Side-chain swaps in a minibinder for an iron-responsive regulator

The target is an iron-responsive transcriptional regulator from Planctomycetaceae, and the sequence used may cover only one domain. Its site is a largely helical surface formed by stretches near both ends of the chain, with nonpolar side chains bordered by charged ones.

Target: MISSTAKYALRAAVHLGSQHHDFVGRMEIAEATLVPVDYLLKVLNELVTARLVESRPGPGGGYRLTKSPDVMTALEVVRAVDAIPRITECPLGISEHEKLCPLHKLLDDASRLVEEAFHSATISDLIPGRKRSKTCDFPQKRPAS

Starting binder, 64 residues with two helices: QPFSFEEQEERFEKMFQELDREFEKFKSGGGSASEIEAEREQKEEVESEAKEVVELFKELREFQ

The two are predicted to dock like this:
């Protein structure tokens, strides 16, 4: 079961990733993510401790990702605040034997696929907005700045 | 390779089909009722978690 803390951490990281060059205040993050402010502070502190988010006090301060959302994975964010469950033991103690039975091997493989899904998704992949909805390769232009 | 939400969902679905088949073999293998129930619970937990990942990714991409 994915914890509420992990879900909130991903929401915060995705929002910060969409603003990745700027510091974002906690109230703006809470409004954008619909995470309760007190809970958001807990989440942000855990991400700061894990060095995935940096904070700056004072006017113009707030929070931002420590690296590009193109290289920060969902797995890093989730592991910073929670552990991803993995089936490593049989309920009856069989999993510590020489080899996993076929059912337990498939259960372990399924757990590994969950972890791999988190690893394969960068924060950038999860940012809503300009996604290509089809196989059209003609890129959507943005105005030059 | 770019992340594909649809590809991840398909991988989980195939794995669930394999789990269903192996679980039916396990039940037919003469395990006790308590062993079968314990394995069912683990199978359901993993399947629930995988579905939760899929829903979470959909939610993140659409919520913002």
């Amino acid at each position: 079961m994915i914890s509420s803390t992990a879900k909130y951490a991903l929401r915060a990281a995705v929002h910060l990733g969409s603003q990745h060059h700027d510091f974002v205040g906690r109230m703006e993050i809470a409004e954008a993510t619909l995470v309760p402010v007190d809970y958001l502070l807990k989440v942000l502190n855990e991400l700061v401790t894990a060095r995935l988010v940096e904070s700056r006090p004072g006017p113009g301060g707030g929070y931002r990702l420590t690296k590009s959302p193109d290289v920060m994975t969902a797995l890093e964010v989730v592991r910073a605040v929670d552990a991803i469950p993995r089936i490593t033991e049989c309920p009856l103690g069989i999993s510590e034997h020489e080899k996993l039975c076929p059912l337990h091997k498939l259960l372990d493989d399924a757990s590994r696929l969950v972890e791999e899904a988190f690893h394969s998704a960068t924060i950038s992949d999860l940012i809503p907005g300009r996604k290509r909805s089809k196989t059209c390769d003609f890129p959507q232009k943005r105005p030059a700045s | 390779q770019p992340f594909s939400f649809e590809e991840q969902e398909e991988r989980f679905e195939k794995m669930f089909q394999e789990l269903d088949r192996e679980f039916e073999k396990f039940k037919s293998g003469g395990g006790s009722a308590s062993e079968i129930e314990a394995e069912r619970e683990q199978k359901e937990e993993v399947e629930s978690e995988a579905k939760e990942v899929v829903e979470l990714f959909k939610e993140l991409r659409e919520f913002q």

All structures and outcomes here are computed, with each effect taken from a model's assessment of the predicted interface and none from measurement. Each candidate is built on the running best, initially the starting binder, and compared with it.

F57I/R61Y underperforms in silico. Binder Phe57 had rested against target Ala117, Phe118, Ala121 and Leu126, with binder Arg61 also meeting Leu126. The model cannot place the new candidate reliably, so the contacts cannot show which swap is responsible.

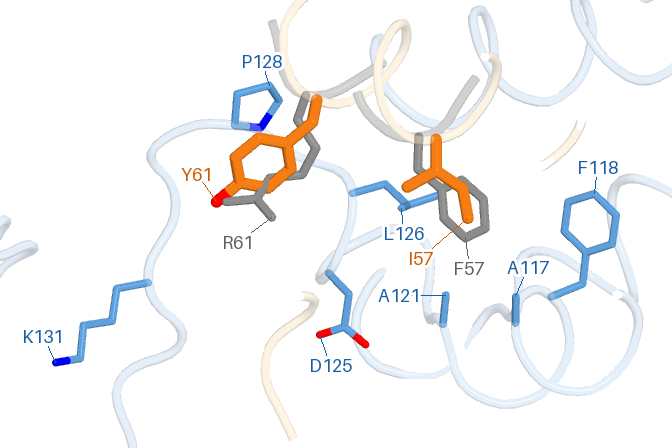
F57I/R61Y near target Phe118, Ala121 and Leu126, with old side chains gray, new ones orange and target residues blue. Each close-up shows one of several predicted models, with close polar atoms joined by dashes; only those that persist from model to model count as bonds in the text.

With F12R/E18A, the calculation is essentially unmoved, and the running best stays. Binder Phe12 covered target Leu113, Val114 and Ala117, whereas arginine only grazes Leu113. Binder Ala18 still meets target Leu106, as glutamate did. The contacts do not explain why losing the ring's packing costs so little.

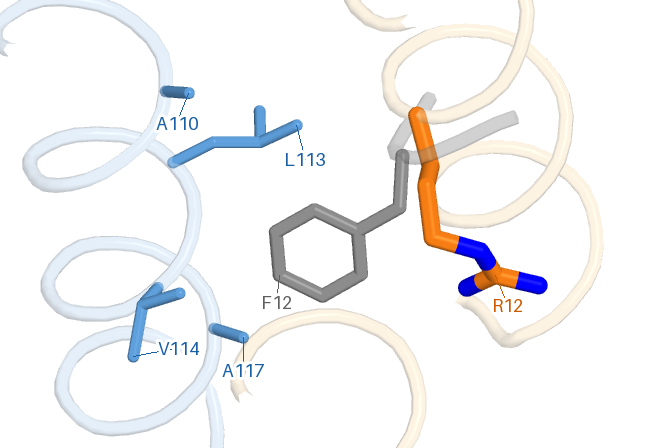
F12R beside target Leu113, Val114 and Ala117.

The calculation disfavors F3N/K43F. Binder Phe3, in a loop, lay against target Ser120, Ala121 and Asp125, but the small, polar asparagine finds no lasting partner. Binder position 43 only brushes target Leu107 with either side chain, which makes the lost ring at position 3 the likelier cause.

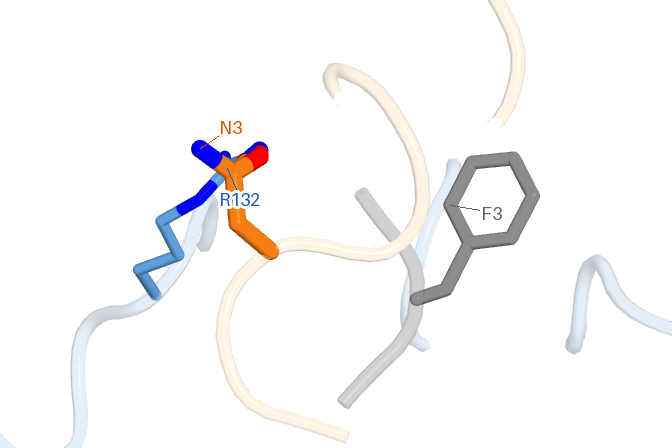
F3N near target Arg132, with the old binder overlaid on the new pose.

R11Y/E52W underperforms the running best in silico. Binder Arg11 gives up a salt bridge to target Glu116, and tyrosine lies against target Leu113 and Phe138. Binder Glu52 had a salt bridge to target Lys7 and a hydrogen bond to the target Ile2 backbone; tryptophan instead meets target Ile2, Val78, Ile84 and Phe118. Binder Phe3 also loses its contacts. The new nonpolar packing apparently fails to repay these losses.

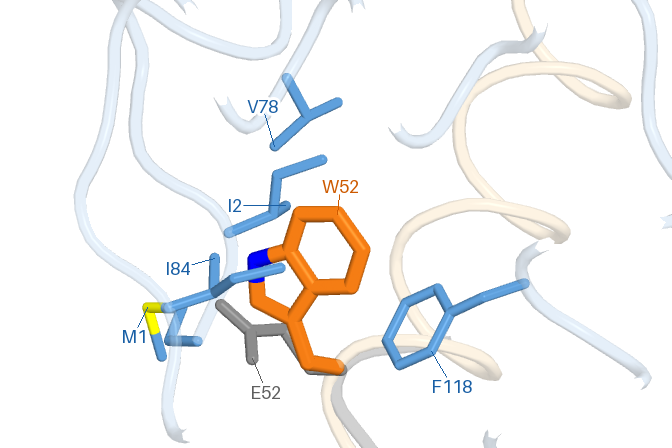
E52W among target Ile2, Val78, Ile84 and Phe118, with the old binder overlaid on the new pose.

A33E/E59D performs about equally in silico and is not kept. Binder position 33 has no stable contact before or after. The shorter aspartate at 59 loses the salt bridge that glutamate made to target Arg11, suggesting that this charge pair contributes little.

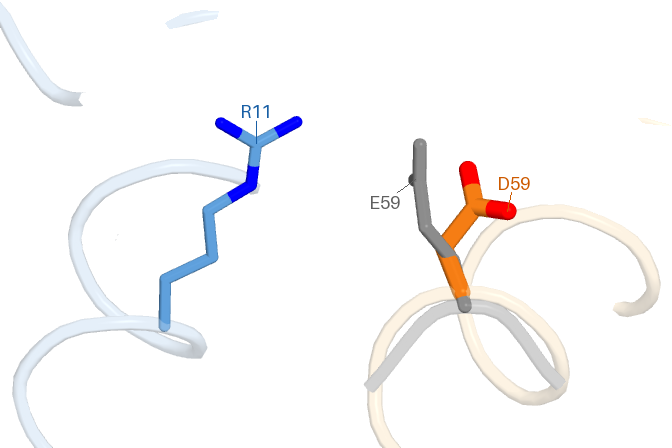
E59D beside target Arg11.

E49T/V53L is favored by the calculation and becomes the running best. Binder Glu49 lay against target Val114, while threonine hydrogen-bonds to the backbone of target Met1. At binder position 53, valine touched target Ile2 and Phe118, and the longer leucine reaches target Val114, Ala117 and Phe118. Nonpolar cover for Val114 and a new hydrogen bond are both plausible gains, though the pair does not separate them.

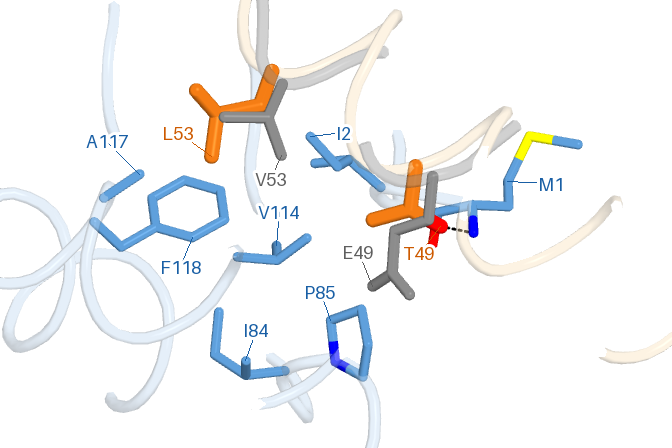
E49T/V53L with target Met1, Val114, Ala117 and Phe118.

E18K/F63A outperforms in silico, and both swaps are carried forward. Binder Lys18 keeps the contact with target Leu106. Binder Phe63 had leaned on target Ala32 and Thr33, whereas alanine just skims target Pro128. These contacts offer no clear reason for the gain.

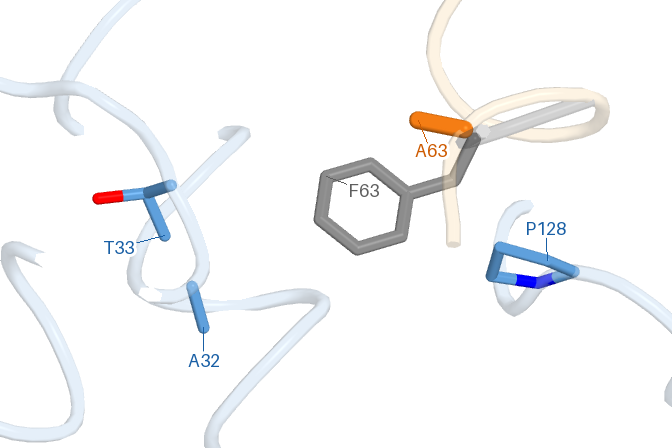
F63A with target Ala32, Thr33 and Pro128.

The calculation strongly disfavors R11F/F12L. Binder Arg11 had touched target Leu113 and paired with target Glu116, while binder Phe12 covered Leu113 and Val114. No dependable placement emerges for the candidate. Since arginine was tolerated at 12, the lost salt bridge is a reasonable suspect, although neither swap is isolated.

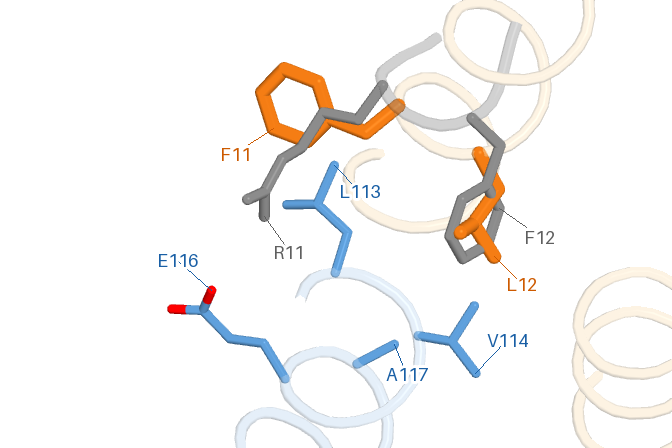
R11F/F12L near target Leu113, Val114 and Glu116.

A50E/L53F underperforms by a wide margin in silico. Binder Phe53 retains target Ala117 and Phe118 but loses leucine's contact with Val114, and binder Leu60 parts from target Leu10. Binder position 50 remains at the edge of Val114, now carrying a charge. The ring may be too bulky, or the carboxylate may be poorly placed beside nonpolar surface.

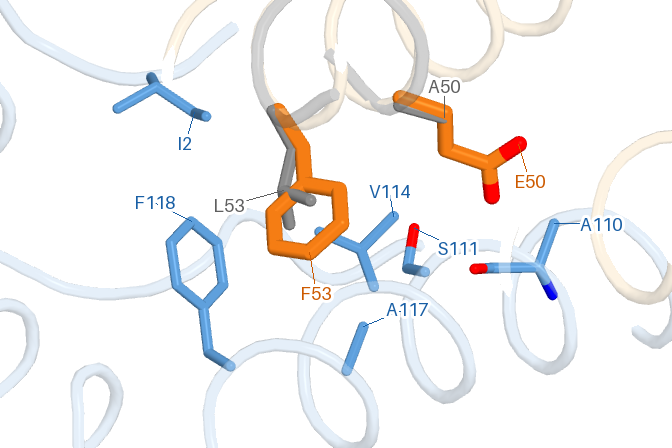
A50E/L53F near target Val114, Ala117 and Phe118.

Q42N/E52F is disfavored by the calculation. Shortening binder Gln42 trades its contact with target Ile87 for glancing ones with target Cys90 and Leu107. Binder Phe52 lies against target Ile2 and Lys7 but cannot hydrogen-bond to the Ile2 backbone as glutamate did. Binder Thr49 loses its bond to target Met1 too, so a weaker predicted hold on the target's N-terminus may be the cause.

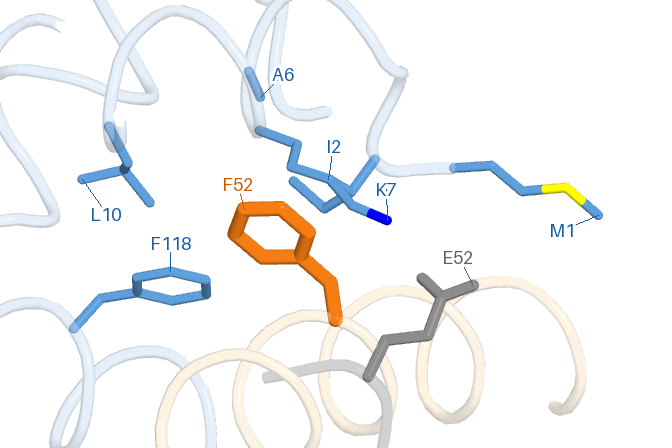
E52F with target Met1, Ile2 and Lys7.

In silico, E22W/R61K underperforms. Binder Glu22 lay along target Leu103 and Leu106, and tryptophan exchanges Leu103 for target Pro102. Binder Lys61 preserves arginine's hydrogen bond to the target Asp125 backbone and its contact with target Leu126. The visible change is therefore at 22, though the lysine may also contribute.

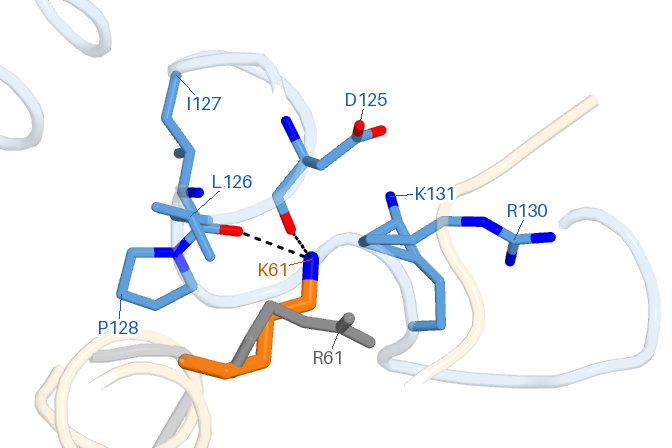
R61K beside target Asp125 and Leu126.

E52R/A63L is heavily disfavored by the calculation. The charge reversal leaves binder Arg52 touching target Met1, without glutamate's hydrogen bond to target Ile2. Binder Leu63 reaches target Arg11, where alanine had skimmed Pro128. The binder shifts, and its Thr49 bond to Met1 disappears. Repulsion between Arg52 and target Lys7 could play a part.

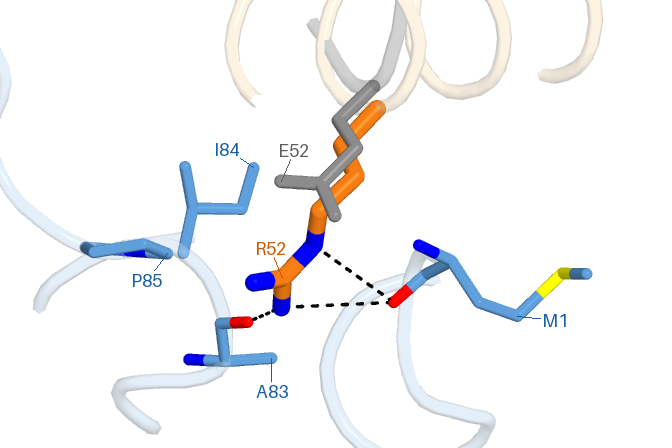
E52R near target Met1, Ile84 and Pro85, with the old binder overlaid on the new pose.

M15V/V46H underperforms in the calculation. Binder Met15 touched target Asp109 and Ala110, while valine meets Ala110 and Leu113. Binder Val46 also touched Ala110; histidine instead meets target Leu107 and hydrogen-bonds to target Ser111. Farther along, binder Arg61 lets go of target Asp125 and Leu126, so the new bond may come at the price of a poorer overall fit.

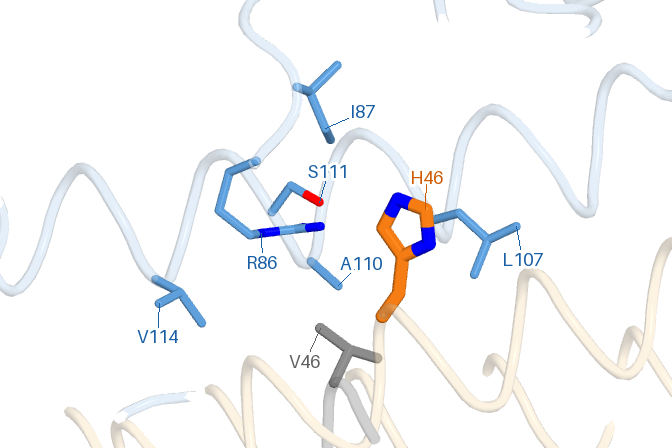
V46H among target Leu107, Ala110 and Ser111.

Q8W/E41R outperforms by a large margin in silico and becomes the running best. Binder Gln8 touched only target Ala117. Tryptophan spreads over target Leu113, Glu116, Ala117 and Ser120 and hydrogen-bonds to Ser120, as suits a broad ring bearing an NH group. Binder position 41 has no persistent contact in either form, so tryptophan is the probable source of the gain, although it is not tested alone.

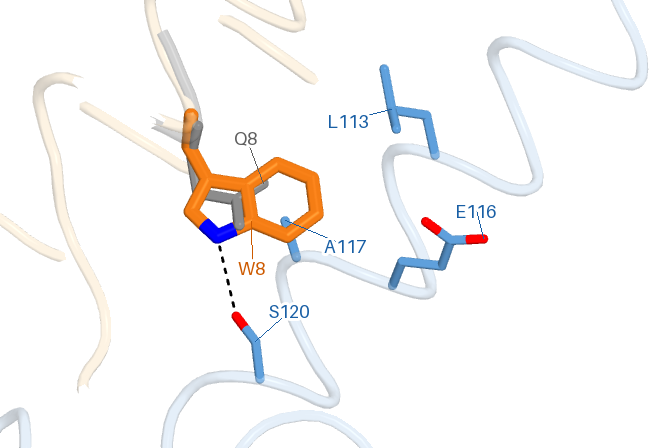
Q8W against target Leu113, Glu116, Ala117 and Ser120.

W8V/E45W is strongly disfavored by the calculation. Binder Val8 keeps only target Ala117, losing the ring's wider coverage and hydrogen bond. Binder Glu45 had bonded to the target Met1 backbone and touched target Pro85, whereas tryptophan meets target Ile84. The result fits an important role for Trp8, but either loss could matter.

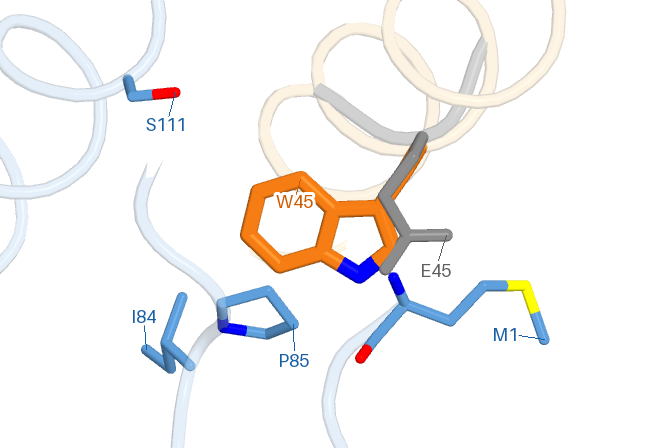
E45W with target Met1, Ile84 and Pro85.

F3I/F12V underperforms markedly in silico. Binder Phe3 lay against target Ala117, Ala121 and Asp125, and isoleucine holds no stable contact. Binder Val12 keeps target Leu113 but loses Val114 and Ala117. The binder moves, and its Trp8 no longer bonds to target Ser120. The rings may together help seat the first helix.

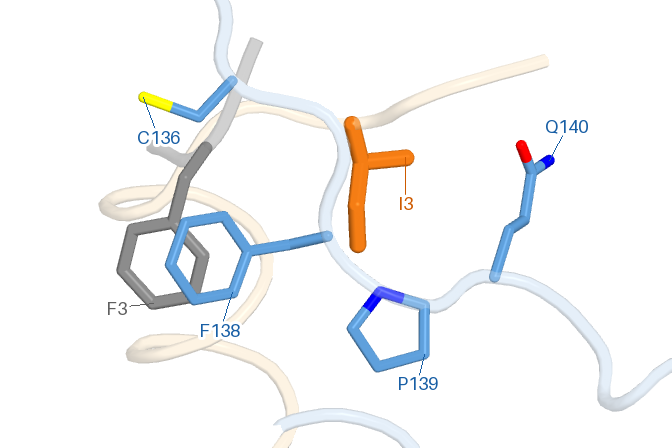
F3I near target Cys136, Phe138 and Pro139, with the old binder overlaid on the new pose.

The overall best carries Q8W/E18K/E41R/E49T/V53L/F63A. It far outperforms the starting binder in silico, and its interface is predicted with confidence.

Final binder: QPFSFEEWEERFEKMFQKLDREFEKFKSGGGSASEIEAERRQKEEVESTAKELVELFKELREAQ

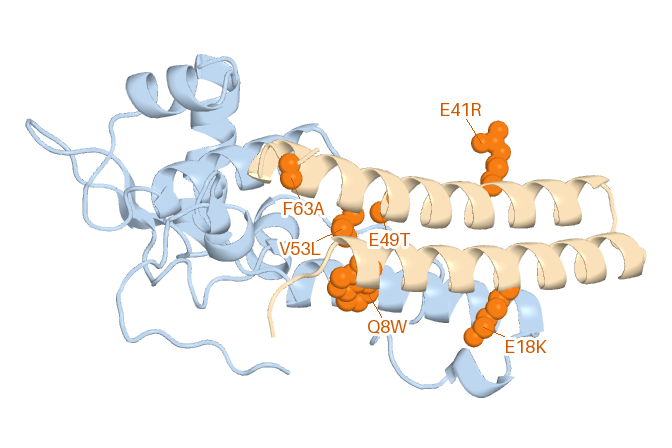
The final complex, with the target pale blue, the binder pale orange and side chains that differ from the start as orange spheres.

Against this target, the predictions favor broad coverage of the helix running from Leu113 to Ser120. On the binder, that means tryptophan at 8, leucine at 53 in preference to valine or phenylalanine, and retained phenylalanines at 3 and 57. Phe12 joins this patch, though arginine there is tolerated alongside E18A. Binder Leu19, Phe23 and Phe26 cover target Leu103, Leu106 and Leu107 between them, and binder Leu56 and Leu60 meet target Leu10, but none of these is varied.

The predictions also favor polar partners around the nonpolar patches. Binder Glu45, Thr49 and Glu52 bond to the target's N-terminal backbone, binder Arg11 pairs with target Glu116, and binder Arg61 bonds to the backbone at target Asp125 and Ile127. Swaps to avoid are aromatic rings at binder positions 11, 45 and 52, arginine at 52, and smaller side chains at 3 and 8. Because every swap is tested with a partner, each of these preferences remains an inference.